# Shaping a nanobody against ribonuclease VapC

The surface this nanobody covers on VapC, a bacterial ribonuclease, is mostly helical. It combines a nonpolar patch with acidic side chains and exposed arginines.

The target sequence: MLIDTDVLIWHLRGNARAEGVIERGATKAISVVTYMEIAQGLRNKEEARRWQSLLANFDISVLQIEERVSSKAMFWMDEFALSHGLEIPDALIAATAETHGLVLLTGNSSDYRFLPGLTIKPFKP

The starting nanobody: QVQLVESGGGLVQAGGSLRLSCAASGSLSRYDPMGWYRQAPGKQRELVAAIARNGRATYADSVKGRFTLSRDNAKNTVYLQMNSLKPEDTAVYYCNVEFISPYWGQGTQVTVSS

All structures and changes in binding described here are computed predictions, and none has been measured. Residues are numbered sequentially along each chain, without an antibody numbering scheme.

A script chooses the substitutions, always in the nanobody and here within its binding loops, CDR1 to CDR3. Each variant is built on and compared with the working design, the best one so far.

## Tyr31 to His, Glu98 to Asp

Would histidine in place of Tyr31, with aspartate in place of Glu98, disrupt binding?

Result: Yes, predicted binding is disrupted. In CDR1, Tyr31 rests against the target's Thr5, Ile9 and Glu37 and hydrogen-bonds to that glutamate. In CDR3, Glu98 only grazes the target's Arg13. The variant has no reliable placement, perhaps because histidine covers the patch less well.

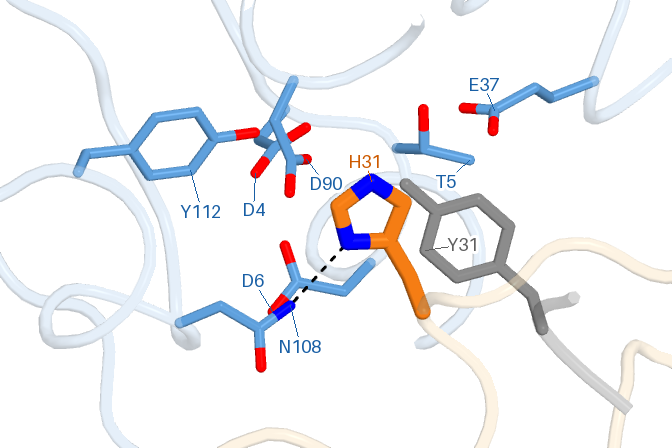
Histidine in place of Tyr31 near the target's Thr5 and Glu37, with the old side chain gray, the new one orange and target residues blue. The close-ups each come from a single predicted structure, whose polar contacts are dashed; the description keeps to bonds found in a majority of the models.

## Tyr31 to Asp, Arg56 to Trp

Is binding enhanced by aspartate in place of Tyr31 and tryptophan in place of Arg56?

Result: No, it is predicted to diminish. Arg56, in CDR2, has no lasting target contact to lose. Aspartate would bring negative charge near the target's Glu37, a possible reason the complex becomes uncertain.

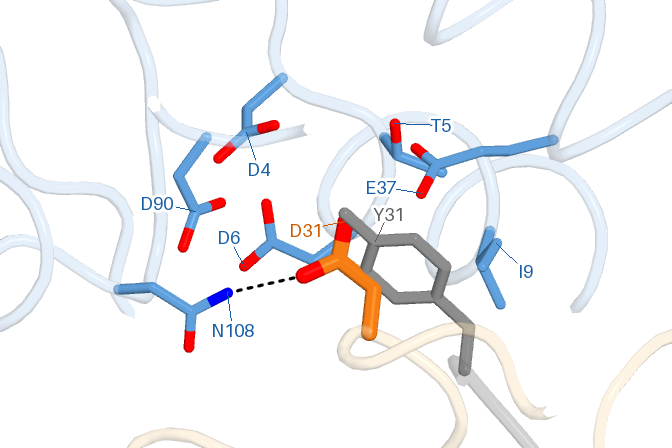
Aspartate in place of Tyr31, near the target's Ile9, Glu37 and Asp90.

## Arg56 to Lys, Tyr103 to Arg

Consider lysine in place of Arg56 and arginine in place of Tyr103. Do they raise, lower or preserve binding?

Result: They lower predicted binding. Tyr103, in CDR3, lies against the target's Arg43, where another arginine could be repelled. No dependable structure emerges to check that idea.

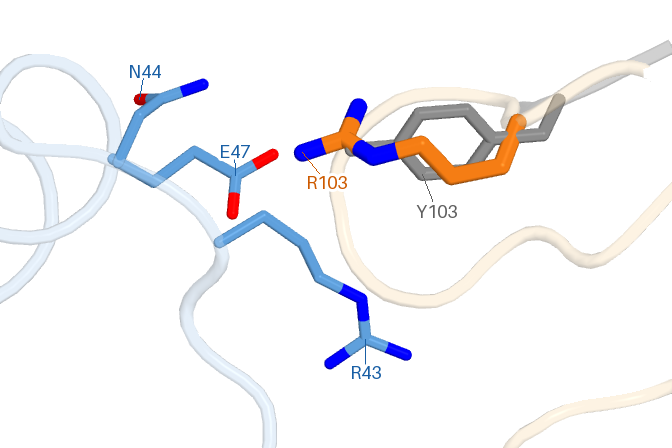
Arginine in place of Tyr103, beside the target's Arg43.

## Tyr31 to Gly, Glu98 to Val

Would glycine in place of Tyr31, with valine in place of Glu98, disrupt binding?

Result: Yes, modelled binding suffers. Glycine removes the ring covering the target's Ile9, while valine removes a negative charge near its Arg13. Either could explain why the nanobody finds no clear position.

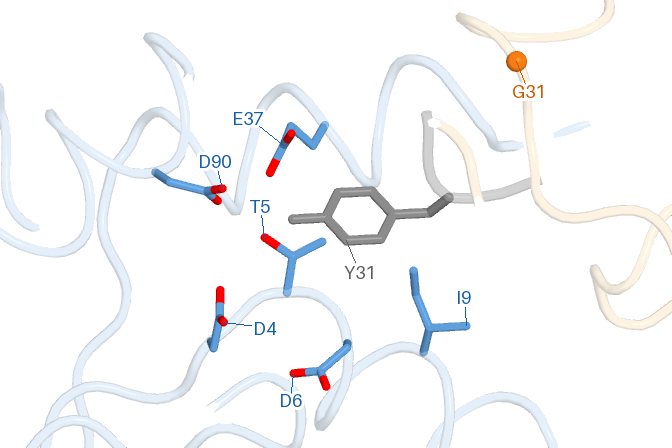
Glycine in place of Tyr31, overlaid on the earlier pose near the target's Thr5, Ile9 and Glu37.

## Tyr31 to Gly, Ser101 to Arg

Is binding enhanced by glycine in place of Tyr31 and arginine in place of Ser101?

Result: No, it is expected to weaken. Ser101, in CDR3, hydrogen-bonds to the target's Glu47. Arginine could in principle pair with that acid, but with the tyrosine also gone, no convincing complex forms.

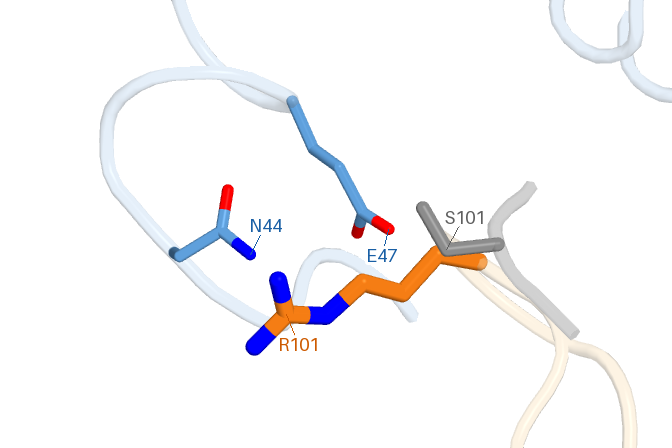
Arginine in place of Ser101, overlaid on the earlier pose near the target's Asn44 and Glu47.

## Phe99 to Trp, Tyr103 to Ala

Consider tryptophan in place of Phe99 and alanine in place of Tyr103. Does binding rise, fall or hold?

Result: Predicted binding falls. Phe99, in CDR3, nestles against the target's Ile9 and Gly41, and its backbone hydrogen-bonds to Arg13. Tryptophan may be too bulky there, though the uncertain model also lacks the ring that met the target's Arg43.

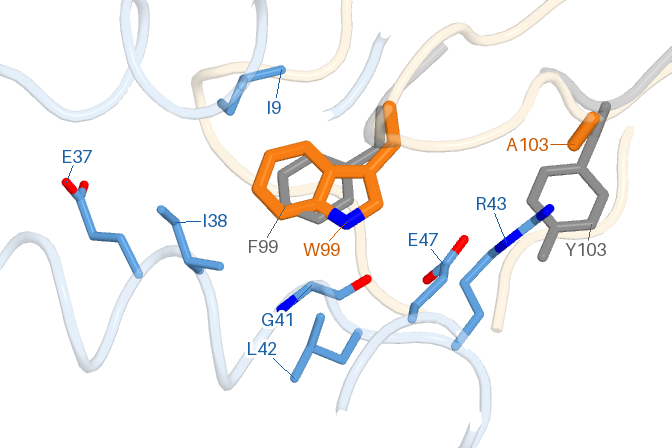
Tryptophan in place of Phe99 and alanine in place of Tyr103, near the target's Ile9, Gly41 and Arg43.

## Glu98 to Ile

Would isoleucine in place of Glu98 disrupt binding?

Result: Yes, the prediction worsens, and the placement becomes unreliable. Glu98's faint contact with the target's Arg13 hardly explains this. The glutamate may help through longer-range attraction or by supporting the loop's shape.

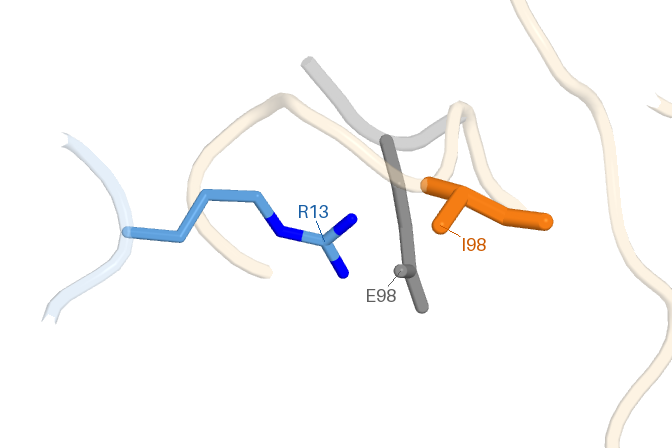
Isoleucine in place of Glu98, overlaid on the earlier pose beside the target's Arg13.

## Leu28 to Tyr, Tyr31 to Phe

Is binding enhanced by tyrosine in place of Leu28 and phenylalanine in place of Tyr31?

Result: Yes, predicted binding is greatly enhanced. Leu28 only brushes the target's Arg43, but the pose shifts and Tyr28 takes over Tyr31's patch on the target: Thr5, Ile9 and Glu37. Phe31 makes no lasting contact. The patch seems to welcome a large ring from either position.

The nanobody's Gln1 gains hydrogen bonds to the target's Gln40 and Leu42. The nanobody's Asp32 trades a salt bridge with Arg43 for a backbone hydrogen bond to Arg13, and its Arg30 leaves the target's Pro89. Neither substitution can be credited alone, and both enter the working design.

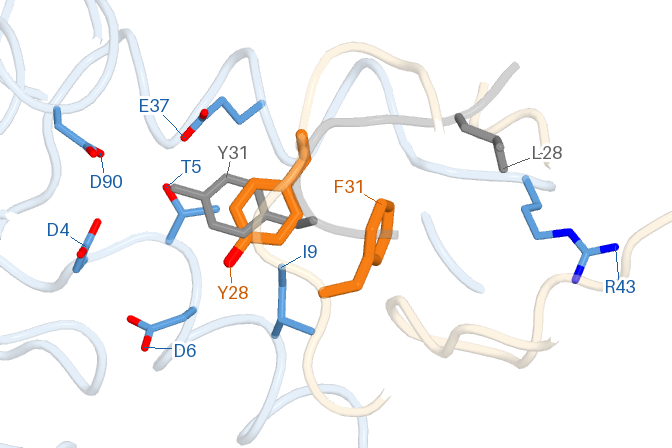
Tyrosine in place of Leu28 and phenylalanine in place of Tyr31, with the target's Thr5, Ile9, Glu37 and Arg43.

## Phe99 to Leu, Pro102 to Thr

Consider leucine in place of Phe99 and threonine in place of Pro102. Do they raise, lower or preserve binding?

Result: They lower predicted binding sharply, leaving no trustworthy pose. Phe99 now meets the target's Ile9, Ile38 and Gly41, and Pro102's backbone hydrogen-bonds to its Arg43. Leucine may fill the space poorly, and losing proline may loosen CDR3.

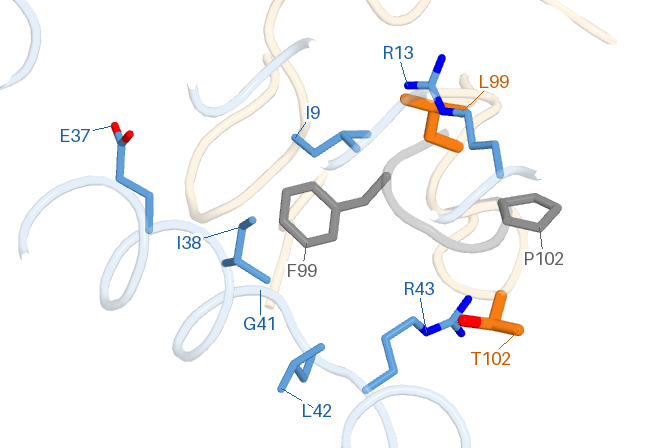
Leucine in place of Phe99 and threonine in place of Pro102, overlaid on the earlier pose near the target's Ile9, Ile38 and Arg43.

## Arg30 to Lys

Would lysine in place of Arg30 disrupt binding?

Result: No, it enhances predicted binding. In the working design, this CDR1 arginine forms a salt bridge with the target's Asp90. Lysine keeps it and also reaches Asp111, suggesting that its compact charged tip fits better between the acids. Although the nanobody's Gln1 loses its hydrogen bond to the target's Leu42, Lys30 is carried forward.

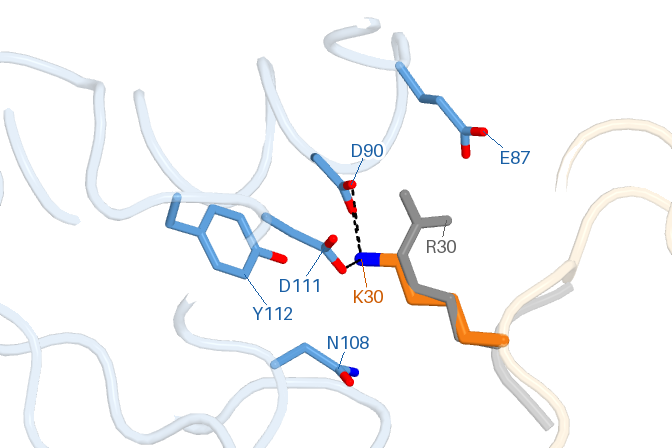
Lysine in place of Arg30, with the target's Asp90 and Asp111.

## Lys30 to Ala, Pro102 to Glu

Is binding enhanced by alanine in place of Lys30 and glutamate in place of Pro102?

Result: No, computed binding is greatly diminished, and the pose is uncertain. Alanine cannot form salt bridges with the target's Asp90 and Asp111, while glutamate removes the rigid proline beside its Arg43. Both may contribute.

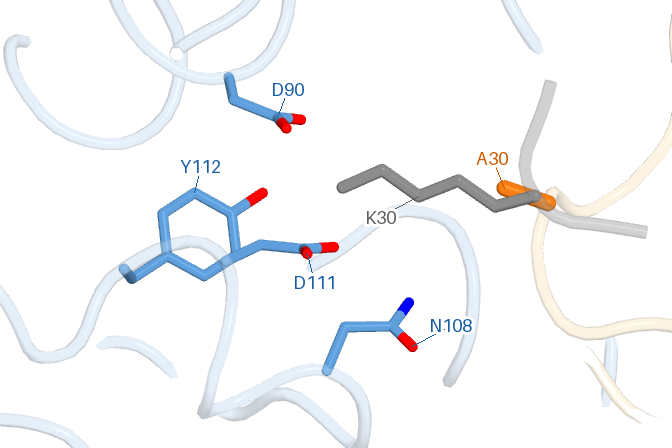
Alanine in place of Lys30, overlaid on the earlier pose near the target's Asp90 and Asp111.

## Tyr28 to Arg

Consider arginine in place of Tyr28. Does it raise, lower or preserve binding?

Result: It lowers predicted binding substantially. Arginine abandons the target's Thr5, Ile9 and Glu37 and only skims Gln40. Hydrogen bonds from the nanobody's Gln1 and Ser27 to that glutamine vanish, and its Ser101 trades a hydrogen bond to the target's Arg43 for simple contact. Despite the nearby acid, this patch apparently prefers a ring to a positive charge.

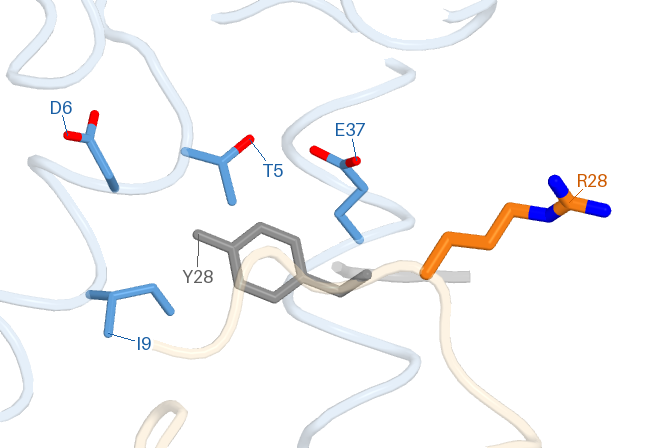
Arginine in place of Tyr28, with the target's Thr5, Ile9 and Glu37.

## Pro33 to Ile

Would isoleucine in place of Pro33 disrupt binding?

Result: No, predicted binding looks undisturbed. Pro33, in CDR1, has no stable contact, whereas isoleucine reaches the target's Trp10 and Arg13. As the pose shifts, the nanobody's Phe31 meets the target's Thr5 and Ile9, and its Lys30 pairs with Glu37. However, its Tyr28 leaves Thr5, and its Gln1 and Ser27 release the target's Gln40. Gains and losses seem to cancel, and the working design keeps proline.

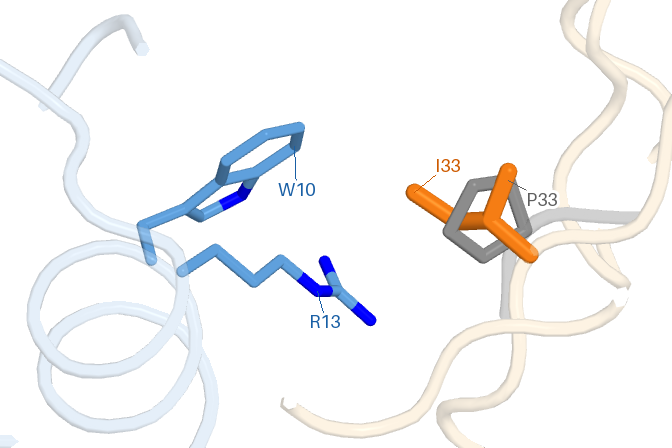
Isoleucine in place of Pro33 beside the target's Trp10 and Arg13, with the old binder overlaid on the new pose.

## Asp32 to Val, Ile100 to Val

Is binding enhanced by valine in place of both Asp32 and Ile100?

Result: No, it is predicted to drop steeply. Asp32's backbone hydrogen-bonds to the target's Arg13, and Ile100, in CDR3, contacts its Ile9, Leu12 and Glu47. The substitutions remove a charge and trim a nonpolar side chain, and the unsettled model cannot say which matters more.

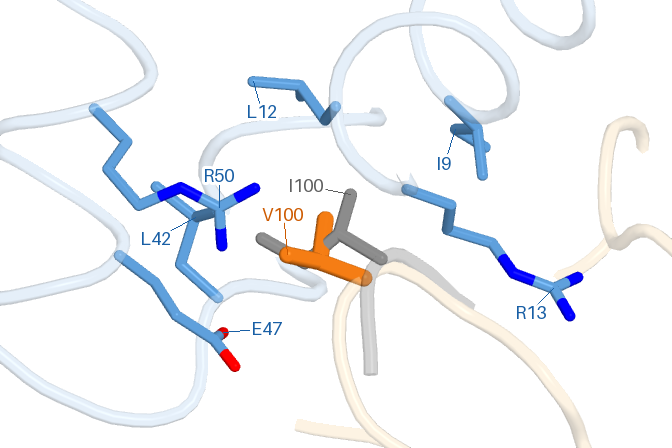
Valine in place of Ile100, near the target's Ile9, Leu12 and Glu47.

## Ser27 to Leu, Tyr103 to Asn

Consider leucine in place of Ser27 and asparagine in place of Tyr103. Does binding rise, fall or hold?

Result: Predicted binding rises. Ser27, in CDR1, hydrogen-bonds to the target's Gln40. Leucine holds that partner through its backbone and adds contact with the target's Met36 and Glu37. Asn103 gives up tyrosine's hydrogen bond to the target's Gly41 backbone and scarcely reaches Arg43. Leucine's added packing is a plausible source of the gain, though it is never tested alone. Both substitutions join the working design.

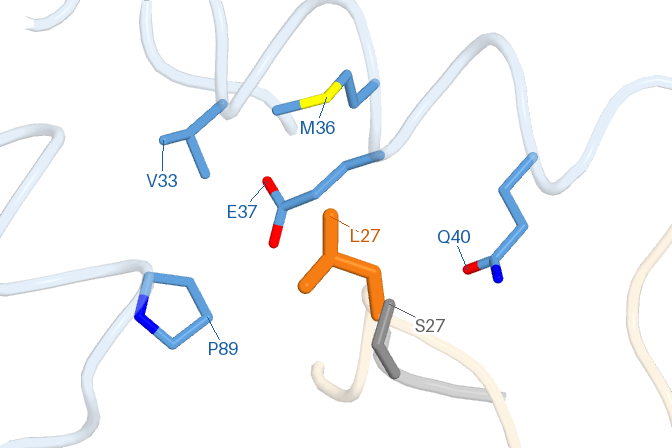
Leucine in place of Ser27, with the target's Met36, Glu37 and Gln40.

## Tyr28 to Met, Phe99 to Ile

Would methionine in place of Tyr28, with isoleucine in place of Phe99, disrupt binding?

Result: Yes, predicted binding is severely disrupted, with no credible placement. Both original rings contact the target's Ile9. Their replacements are nonpolar but lack flat faces, which suggests that shape matters at one or both positions.

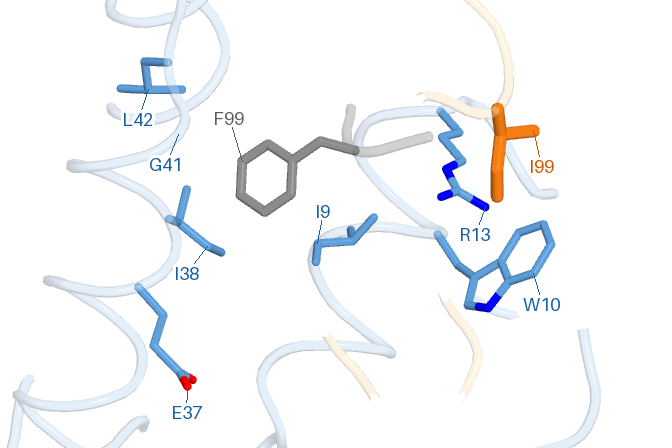
Isoleucine in place of Phe99, overlaid on the earlier pose near the target's Ile9, Ile38 and Gly41.

## Ile100 to Glu

Is binding enhanced by glutamate in place of Ile100?

Result: No, it is expected to be far weaker, and the complex becomes uncertain. Ile100 sits against the target's Leu12. Glutamate would put a charge against that nonpolar side chain and near the target's acidic Glu47, probably a poor match for both.

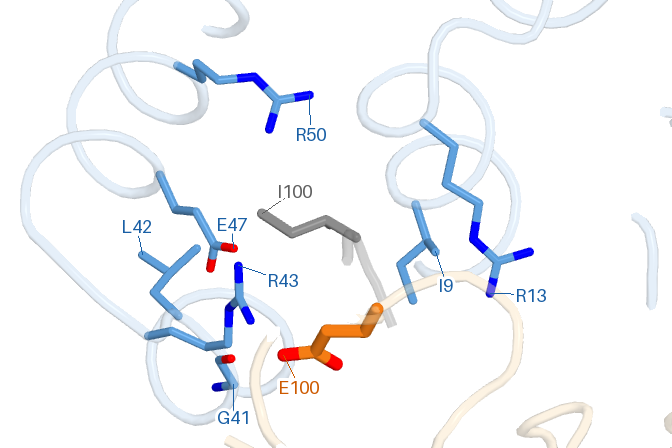
Glutamate in place of Ile100, overlaid on the earlier pose near the target's Ile9, Glu47 and Arg50.

## Leu27 to Phe, Ser101 to Gln

Consider phenylalanine in place of Leu27 and glutamine in place of Ser101. Do they raise, lower or preserve binding?

Result: They lower modelled binding considerably. Phe27 loses leucine's hold on the target's Met36, Glu37 and Gln40, and the nanobody's Gln1 also releases Gln40. Gln101 exchanges serine's hydrogen bond to the target's Glu47 for a backbone bond to Arg43. One or both larger side chains may fit poorly.

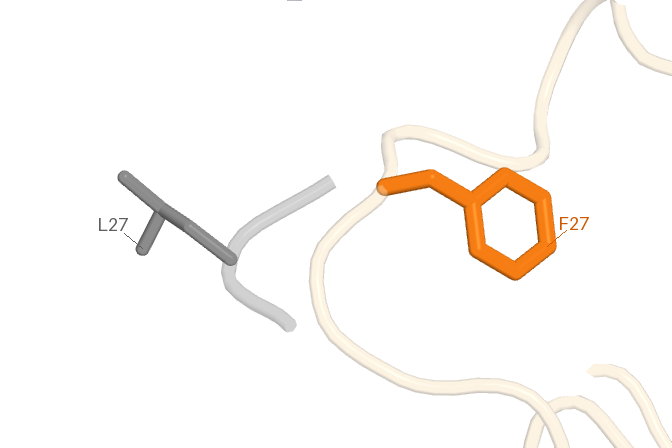
Phenylalanine in place of Leu27, with the old binder overlaid on the new pose and no target residue close enough to draw.

## Lys30 to Arg, Pro102 to Glu

Would arginine in place of Lys30, with glutamate in place of Pro102, disrupt binding?

Result: Yes, predicted binding falls heavily, and no reliable pose remains. Lys30 bridges the target's Asp90 and Asp111, and Pro102's backbone bonds to its Arg43. Arginine keeps the charge and was workable earlier, so suspicion falls on replacing the proline, though that change is not isolated.

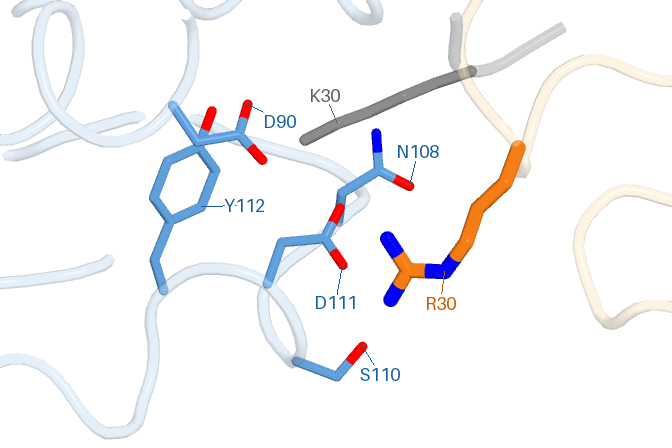
Arginine in place of Lys30, overlaid on the earlier pose near the target's Asp90 and Asp111.

## What VapC wants from a binder

The best design overall carries Leu27, Tyr28, Lys30, Phe31 and Asn103. Its interface is confidently modelled, and its predicted binding is far better than the starting nanobody's.

The final sequence: QVQLVESGGGLVQAGGSLRLSCAASGLYSKFDPMGWYRQAPGKQRELVAAIARNGRATYADSVKGRFTLSRDNAKNTVYLQMNSLKPEDTAVYYCNVEFISPNWGQGTQVTVSS

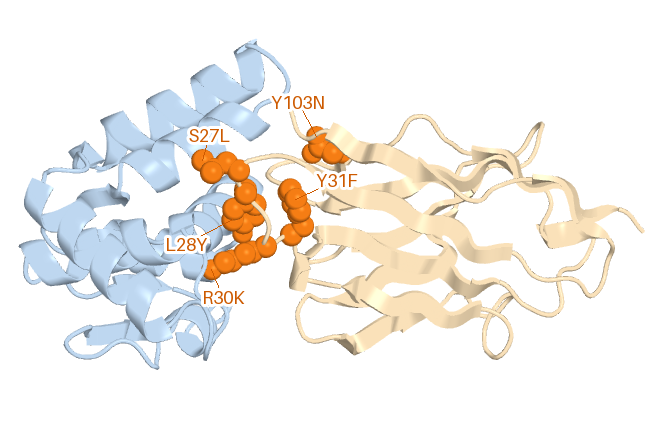
The final complex, with the target pale blue, the binder pale orange and side chains that differ from the start as orange spheres.

The predictions favor aromatic rings around the target's Ile9, supplied here by the nanobody's Tyr28 and Phe99. They also favor nonpolar side chains alongside, with the nanobody's Leu27 against the target's Met36 and its Ile100 against Leu12. The target's Asp90 and Asp111 suit a positive charge at binder position 30, preferably lysine, and the nanobody's Arg53 also pairs with Asp111.

Hydrogen bonds complete the modelled interface. The nanobody's small Ser101 meets the target's Glu47, while the backbones of its Gln1, Leu27, Asp32, Glu98, Phe99 and Pro102 engage the target's Arg13, Gln40, Leu42 and Arg43.

The predictions argue against arginine at binder position 28, glutamate at 100 and isoleucine at 98. Less certainly, because those substitutions come only in pairs, they discourage replacing Phe99 or Pro102, or enlarging Leu27 or Ser101.